Client: The target is a bacterial glycosyl transferase family 28 C-terminal domain-containing protein.

Target sequence: MILVAVGTTDFDALLQTMDELSTSLPEKMIMQIGRGQYTPKHCEYFRFAPSLSPYYERASLVVSHGGLGIVTEVLTRGRPLVAVEDPDQPDRHQREILSIWEQEGHLIWCKDLKTLPESIAQARLRHFRPYVPPECQIHEIVAEFLSSLR

Starting antibody Fv, each chain numbered sequentially: VH: QVQLVQSGAEVKKPGASVKVSCKASGYTFTNYRISWVRQAPGQGIEWMGWISPLSGTANYAQKVQGRVTMTTDRSTSTAYMDLRSLRSDDTAVYYCAREEFIYTEGGLYITGIAVWGQGTTVTVSS VL: DVVMTQSPLSLPVTLGQPASISCRSSQSLEDVFGDNDLNWFQQRPGQSPRRLIYKASNRVSGVPDRFSGSGSGTDFTLKISRVEAEDVGFYYCMQNLEYPLTFGGGTKVEIK

In silico complex, binder last:
């Protein structure tokens, strides 16, 4: 199945785009909509779970926002990932990190919702390079993740 | 009241084509996928594919891939299944069926196909 | 594809007695929500199928309470607590965990 995940935040534009796209995709889609106000009409959804691990384990593809917490969780489980930039909340630091990870072949970084169908099609054809965090980067990733939980 | 009303019975020769219609009423046509299934005499039920009226996208079962085209007409709330190059083993009752949802606390879940048309008998004989 | 196997193929029953139909799947039908994506259908002679049960054990509104579904994983059962004359026909299980949707081979219920 395709998992759409927004964590504990909202991204109604992503949710609406993916809900509509679900009607043209042969694979089942499940949406974790978090605090979003958009309620899916065409696919299964839930708001929160104690853990997203069961969903990652069954996902053939994850589509998420660019939050480094979700991105790191997905990449460490070796799942194909399309990360989507929120046009209303651009984040230069996030964009820089994710652009490098895209260049290294770990994920697809989708900067425009209009091109999301193309990004998903590419994700189905591509073999992603496994993500192996460098030893010196682990402390920075953990520190950044912990500070974002505040 | 949700209803699916299908076109009448058809008799065809091998190599011909058949187009079955399925008119939907009682709900928003574009919100639900329509599946097509068939049942040969004395046989089980076989899923043929689905179509989304919203996107126009169809997904076909491997056994009928290349011989079937599913379409919709939003203006009449009608789904169509066109099966070509008919063979004697295509003799069956053809059904359209709609997906069904349930709403639970904080979620929406798809439960399978629920509402069925009355069926269209297609007979292929030489 | 998920293979669905029903037994028995034919089930002669006495009016007022219980009946039980078995369905097995080639893989677990448990979805990520913990529900089992199995349906039961009744097809009376000359009619289209009618759904009785969804998600293994949930009775569709308007279906008599003598029908019940149970089971999980790969093994499922439809029970009729007391068979009535109107219960004659074919019964099918169907999985909706993944496409293609697949059906069991059917069970013919008939009165002795």
């Amino acid at each position: 199945m395709i998992l759409v995940a927004v964590g504990t935040t909202d991204f109604d534009a992503l949710l609406q785009t993916m809900d509509e796209l679900s009607t043209s995709l042969p694979e089942k889609m499940i949406m974790q909509i978090g605090r979003g106000q958009y309620t899916p009409k065409h696919c299964e959804y839930f708001r929160f779970a104690p853990s997203l691990s069961p969903y990652y384990e069954r996902a053939s593809l994850v589509v998420s926002h660019g939050g480094l917490g979700i991105v790191t969780e997905v990449l460490t489980r070796g799942r194909p990932l399309v990360a989507v930039e929120d046009p209303d909340q651009p984040d230069r630091h996030q964009r820089e990190i994710l652009s490098i990870w895209e260049q290294e072949g770990h994920l697809i970084w989708c900067k425009d919702l209009k091109t999301l169908p193309e990004s998903i099609a590419q994700a189905r054809l591509r073999h992603f390079r496994p993500y192996v965090p460098p030893e010196c980067q682990i402390h920075e990733i953990v520190a950044e993740f912990l500070s974002s939980l505040r | 009241q949700v209803q699916l009303v299908q076109s009448g019975a058809e008799v065809k020769k091998p190599g011909a084509s058949v187009k079955v219609s399925c008119k939907a009423s009682g709900y928003t046509f574009t919100n639900y996928r329509i599946s097509w299934v068939r049942q040969a005499p004395g046989q089980g039920i076989e899923w043929m594919g689905w179509i989304s009226p919203l996107s126009g996208t169809a997904n076909y079962a491997q056994k009928v891939q290349g011989r079937v085209t599913m379409t919709t007409d939003r203006s009449t709330s009608t789904a169509y299944m066109d099966l070509r190059s008919l063979r004697s083993d295509d003799t069956a009752v053809y059904y359209c069926a709609r997906e069904e949802f349930i709403y639970t606390e904080g979620g929406l879940y798809i439960t399978g196909i629920a509402v069925w048309g009355q069926g269209t008998t297609v007979t292929v004989s030489s | 594809d998920v293979v669905m196997t029903q037994s028995p193929l034919s089930l002669p029953v006495t009016l007022g007695q219980p009946a039980s139909i078995s369905c097995r799947s080639s893989q677990s039908l448990e979805d990520v929500f913990g529900d089992n994506d199995l349906n039961w259908f009744q097809q009376r002679p000359g009619q289209s199928p009618r759904r009785l049960i969804y998600k293994a054990s949930n009775r569709v509104s308007g279906v008599p309470d003598r029908f019940s579904g149970s089971g999980s994983g790969t093994d499922f059962t439809l029970k009729i607590s007391r068979v009535e004359a109107e219960d004659v026909g074919f019964y099918y299980c169907m999985q909706n965990l993944e496409y293609p949707l697949t059906f069991g081979g059917g069970t013919k219920v008939e009165i002795k």

Consultant: All structures and effects on binding here are computed predictions, not measurements.

Client: The first trial puts valine in place of VH Thr57, arginine in place of VH Leu108 and tyrosine in place of VL Leu97. What happens?

Consultant: Thr57, in CDR-H2, rests on target Ser24. Leu108, in CDR-H3, lies against target Tyr45 and pairs with its backbone, while the backbone of Leu97, in CDR-L3, hydrogen-bonds to target Lys28. The trio outperforms the start in silico and is carried forward. Those contacts persist, and Arg108 adds hydrogen bonds to the target backbone at Pro40, Lys41 and Cys43. Arginine suits a loop's exposed carbonyls, though no edit can be credited alone.

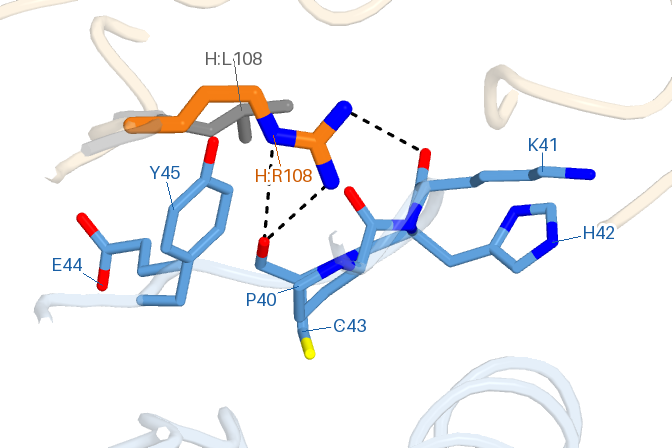
Arginine in place of VH Leu108 beside target Pro40 through Tyr45, with the old side chain gray, the new orange and the target blue. Here and below, any dashes link polar atoms that lie close in one sampled model; only those that persist from model to model count as bonds in the text.

Client: And phenylalanine in place of VH Leu54?

Consultant: This CDR-H2 leucine touches target Thr23 and His42. The edit is favored by the calculation and joins the best design so far. Phe54 keeps both neighbors and reaches target Glu20, so its broad ring probably fills the space between helix and loop better.

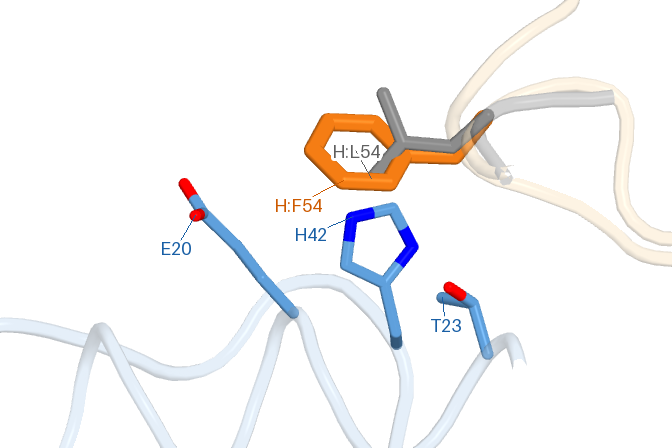
Phenylalanine in place of VH Leu54, with target Glu20, Thr23 and His42.

Client: What about asparagine in place of VH Ser52, proline in place of VH Phe54 and serine in place of VH Gly107?

Consultant: Ser52 contacts target Thr23, Phe54 spans Glu20, Thr23 and His42, and Gly107 grazes Tyr45 and Phe46. This variant underperforms the best design so far by a wide margin in silico. Ser107 settles against Phe46, but Pro54 misses Glu20, and VH Arg33 loses its hydrogen bonds to the target backbone at Ser22 and Leu25. Proline may distort CDR-H2, although the other edits could contribute.

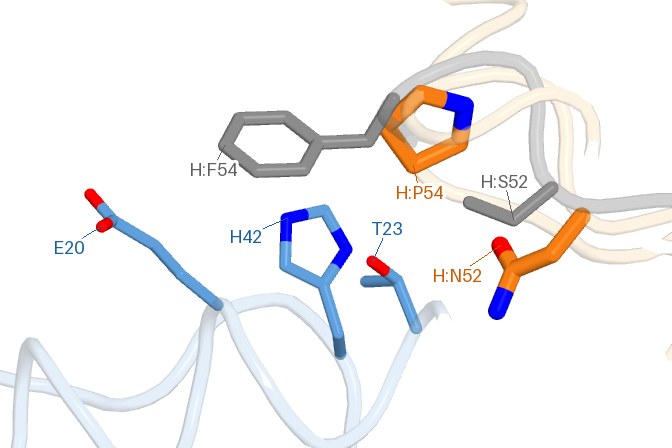
Proline in place of VH Phe54 and asparagine in place of VH Ser52, with target Glu20, Thr23 and His42.

Client: Suppose serine goes in place of VH Val57, asparagine in place of VH Tyr109 and isoleucine in place of VL Val32?

Consultant: Val57 sits on target Ser24, Tyr109 skims the Glu44 to Phe46 strand, and Val32, in CDR-L1, leans on Tyr55 and Arg58. The calculation finds little difference, so none is kept. Ser57 hydrogen-bonds to Ser24 and Ile32 reaches Pro54, but VL Phe33 exchanges Tyr55 for Glu44. Gains and losses may cancel.

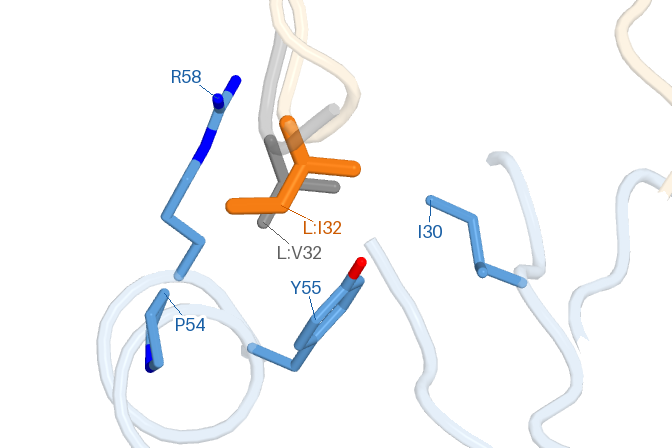
Isoleucine in place of VL Val32, with target Ile30, Pro54, Tyr55 and Arg58.

Client: How about arginine in place of VH Phe54, alanine in place of VH Asn59 and leucine in place of VL Asp31?

Consultant: Phe54 covers target Glu20, Thr23 and His42, whereas Asn59 only brushes Pro26, and Asp31 only brushes Arg58. The set is strongly disfavored by the calculation. Arg54 forms a salt bridge with Glu20 and a hydrogen bond to His42, but VL Val32 loses Arg58 and VL Phe33 loses Ile30. The new polar bonds may not repay that lost packing; which edit is responsible is unclear.

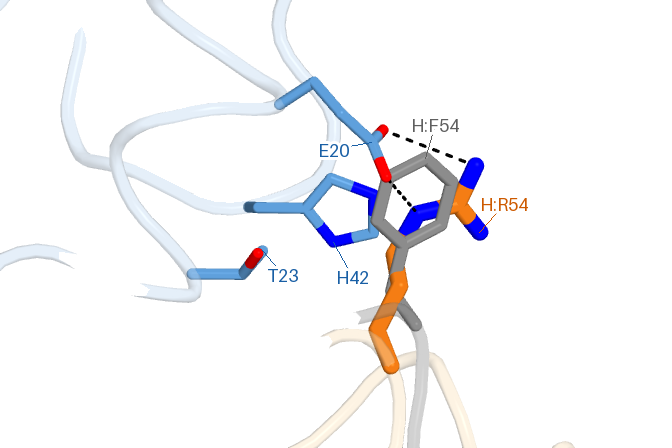
Arginine in place of VH Phe54, with target Glu20, Thr23 and His42.

Client: What does isoleucine in place of VH Gly106 do?

Consultant: This CDR-H3 glycine pairs backbone to backbone with target Arg47. The variant comes out about level in silico and is set aside. Ile106 makes the same bond, which needs no particular side chain, and adds nothing else.

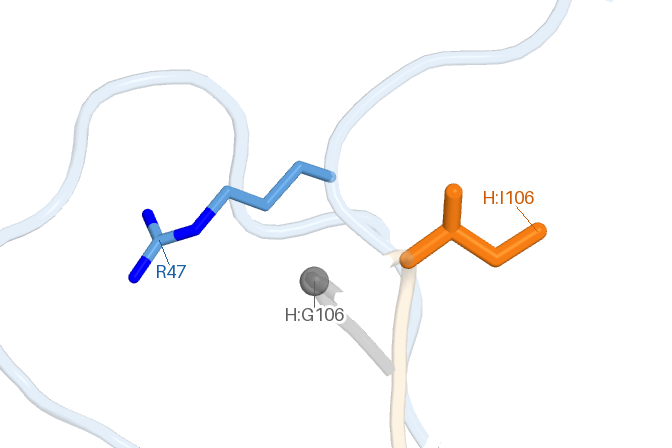
Isoleucine in place of VH Gly106, with target Arg47.

Client: And tryptophan in place of VH Phe54, with proline in place of VH Ile110?

Consultant: Phe54 lies across target Glu20, Thr23 and His42; Ile110, in CDR-H3, rests on Glu44 and bonds to it through its own backbone. The pair underperforms heavily in silico, and no reliable bound arrangement emerges. Tryptophan could be too bulky, or proline, lacking a backbone NH, could disrupt the Glu44 bond.

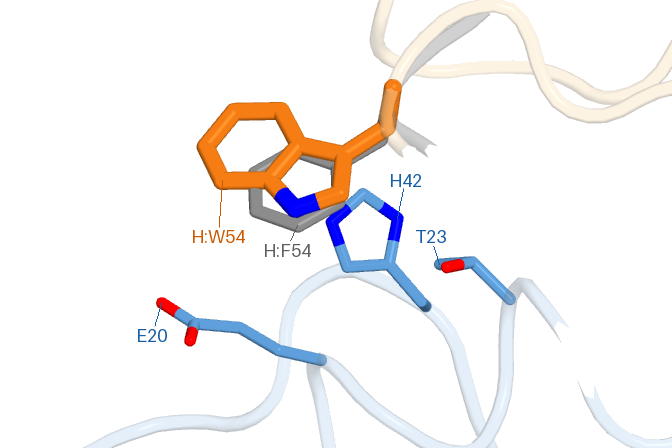
Tryptophan in place of VH Phe54, with target Glu20, Thr23 and His42.

Client: What comes of phenylalanine in place of VL Val32?

Consultant: The valine nestles against target Tyr55 and Arg58 on a helix. The calculation disfavors this edit, so valine stays. Phe32 retains both and also reaches target Met1 and Ile30, so the contacts don't explain the drop. Since isoleucine appeared tolerable alongside other edits, the ring may simply be too large.

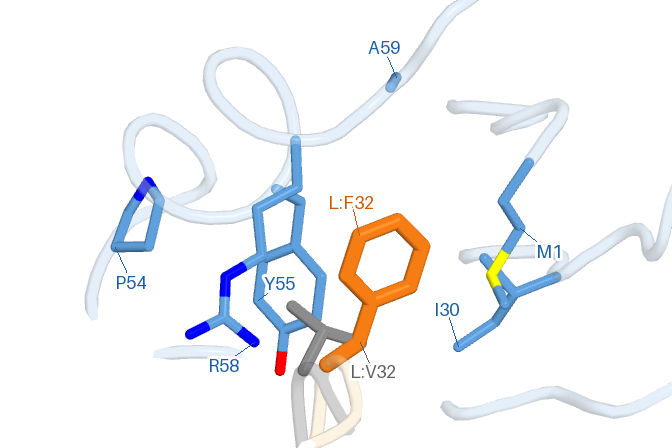
Phenylalanine in place of VL Val32, with target Met1, Ile30, Pro54, Tyr55, Arg58 and Ala59.

Client: How does the design fare with isoleucine in place of VH Gly107 and asparagine in place of VH Ile110?

Consultant: Gly107 hardly meets target Tyr45 and Phe46, while Ile110 has its packing and backbone bond with Glu44. Together the edits outperform the best design so far in silico, and both are kept. Their own contacts stay much the same, but VH Tyr103 now lies against Tyr45 and VH Gly106 releases Arg47. CDR-H3 may have settled differently, though neither edit is isolated.

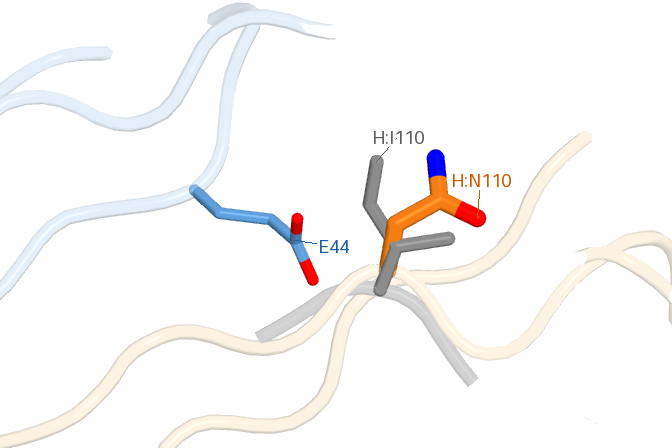
Asparagine in place of VH Ile110, with target Glu44.

Client: What about glutamate in place of VH Tyr103, leucine in place of VH Tyr109 and arginine in place of VH Asn110?

Consultant: Within CDR-H3, Tyr103 contacts target Tyr45, Tyr109 grazes Glu44, and Asn110 holds Glu44. The prediction hardly moves, and the edits are dropped. Glu103 hydrogen-bonds to Tyr45 and Arg110 to the His42 backbone, but VH Arg108 loses its bond to Cys43. This looks like an even trade.

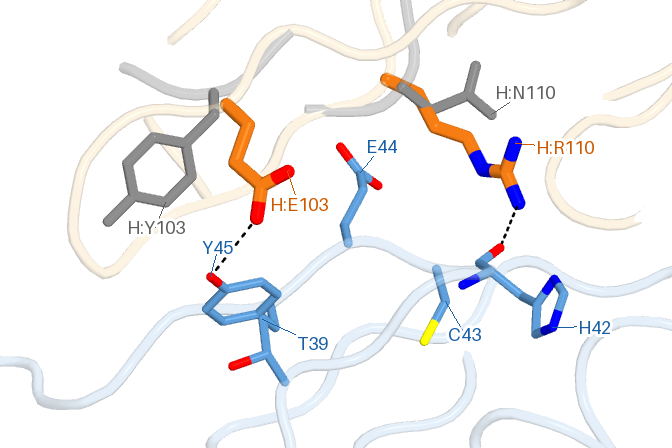
Arginine in place of VH Asn110 and glutamate in place of VH Tyr103, with target Thr39 and His42 through Tyr45.

Client: And leucine in place of VH Trp50, with threonine in place of VH Phe101?

Consultant: Trp50, in CDR-H2, presses on target Leu25, and Phe101, in CDR-H3, on His42 and Cys43. The calculation disfavors the pair sharply. Neither replacement keeps a lasting hold on the target, and VH Arg33 loses its bond to Leu25. The smaller side chains probably leave gaps, though their separate costs are unknown.

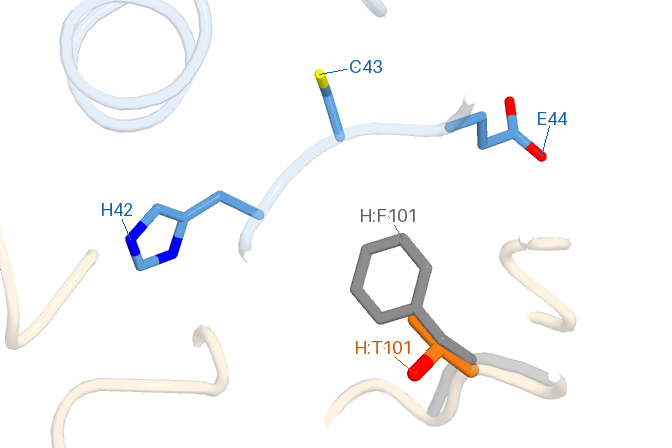
Threonine in place of VH Phe101, with target His42, Cys43 and Glu44.

Client: What follows from aspartate in place of VH Arg33, and leucine in place of both VH Phe54 and VH Phe101?

Consultant: Arg33, in CDR-H1, hydrogen-bonds to the target backbone at Ser22 and Leu25, and both phenylalanines touch His42 and nearby residues. This variant greatly underperforms in silico, with no dependable placement on the target. Aspartate cannot donate hydrogen bonds to carbonyls and the leucines offer less surface, so several anchors may weaken at once.

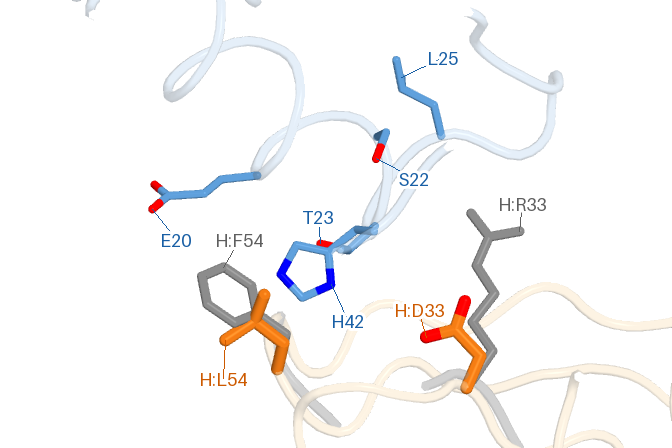
Leucine in place of VH Phe54 and aspartate in place of VH Arg33, laid onto the earlier design's pose, with target Glu20, Ser22, Thr23, Leu25 and His42.

Client: What about valine in place of VL Glu30?

Consultant: This CDR-L1 glutamate bonds to target Arg58 through its own backbone. The calculation is essentially indifferent, so glutamate remains. Val30 preserves the bond, suggesting that the negative charge contributes little.

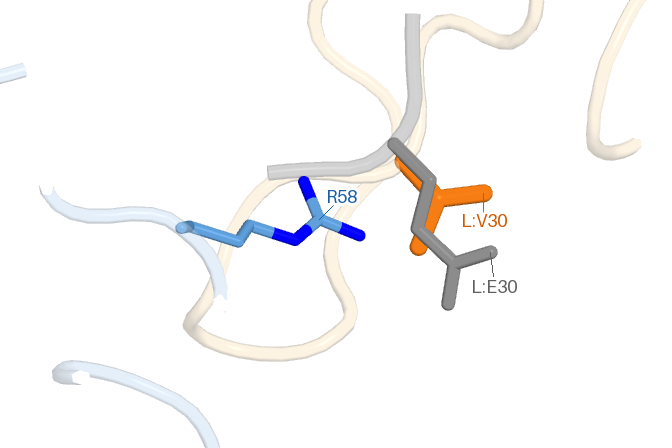
Valine in place of VL Glu30, with target Arg58.

Client: And glutamate in place of VH Tyr103 by itself?

Consultant: The tyrosine rests against target Tyr45. In silico the variant roughly matches the best design so far and is not adopted. Glu103 still packs there and adds a hydrogen bond, which may just offset the missing ring and the cost of shedding water.

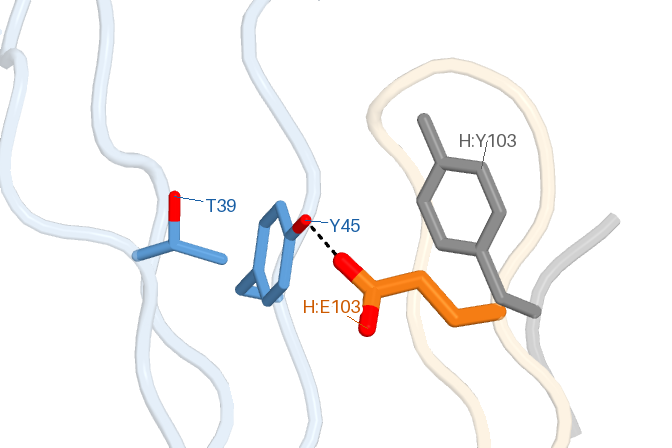
Glutamate in place of VH Tyr103, with target Thr39 and Tyr45.

Client: What does leucine in place of VH Phe54 do alone?

Consultant: The ring bridges target Glu20, Thr23 and His42. The edit is disfavored by the calculation, and phenylalanine stays. Leu54 keeps only His42, which supports the inference that the ring helps by reaching the helix as well.

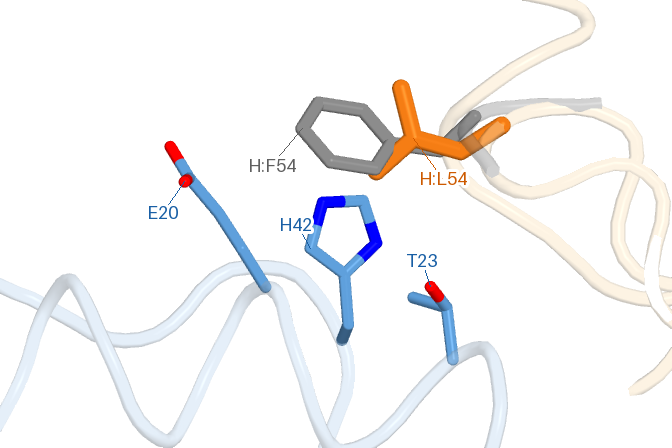
Leucine in place of VH Phe54, with target Glu20, Thr23 and His42.

Client: Which design is best overall?

Consultant: The one with VH Phe54, Val57, Ile107, Arg108 and Asn110, plus VL Tyr97. It far outperforms the start in silico, and its interface is predicted with confidence.

Final sequence: VH: QVQLVQSGAEVKKPGASVKVSCKASGYTFTNYRISWVRQAPGQGIEWMGWISPFSGVANYAQKVQGRVTMTTDRSTSTAYMDLRSLRSDDTAVYYCAREEFIYTEGIRYNTGIAVWGQGTTVTVSS VL: DVVMTQSPLSLPVTLGQPASISCRSSQSLEDVFGDNDLNWFQQRPGQSPRRLIYKASNRVSGVPDRFSGSGSGTDFTLKISRVEAEDVGFYYCMQNYEYPLTFGGGTKVEIK

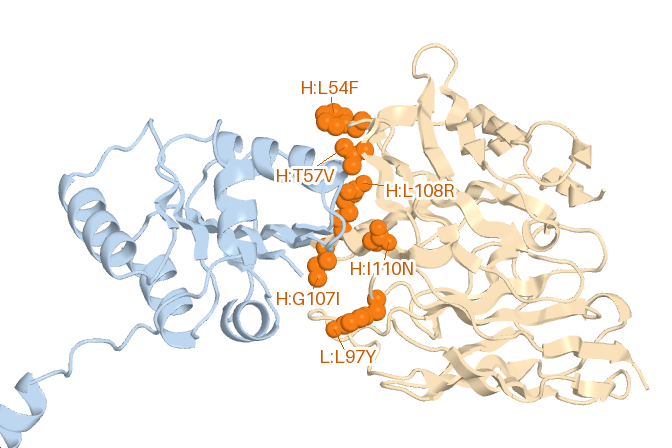
The whole final complex, target pale blue and binder pale orange, with side chains that differ from the start as orange spheres.

Client: So what does this target want from a binder?

Consultant: The predictions most clearly favor phenylalanine at VH position 54, between target Glu20, Thr23 and His42. From combined edits, they also point to aromatic VH Trp50 on target Leu25 and VH Phe101 on His42 and Cys43, with VH Arg33 and Arg108 donating hydrogen bonds to exposed target backbone. VL position 32 appears to need a compact aliphatic side chain against target Tyr55 and Arg58, beside VL Phe33 on Ile30, Phe46 and Tyr55.

VH position 110 and VL position 30 hydrogen-bond through their backbones and accept varied side chains, while VH position 103 takes tyrosine or glutamate. The predictions argue against leucine at VH position 54 and phenylalanine at VL position 32. Less certainly, they warn against proline, arginine or tryptophan at VH position 54, proline at VH position 110, shrinking the aromatic anchors, and reversing the charge of VH Arg33.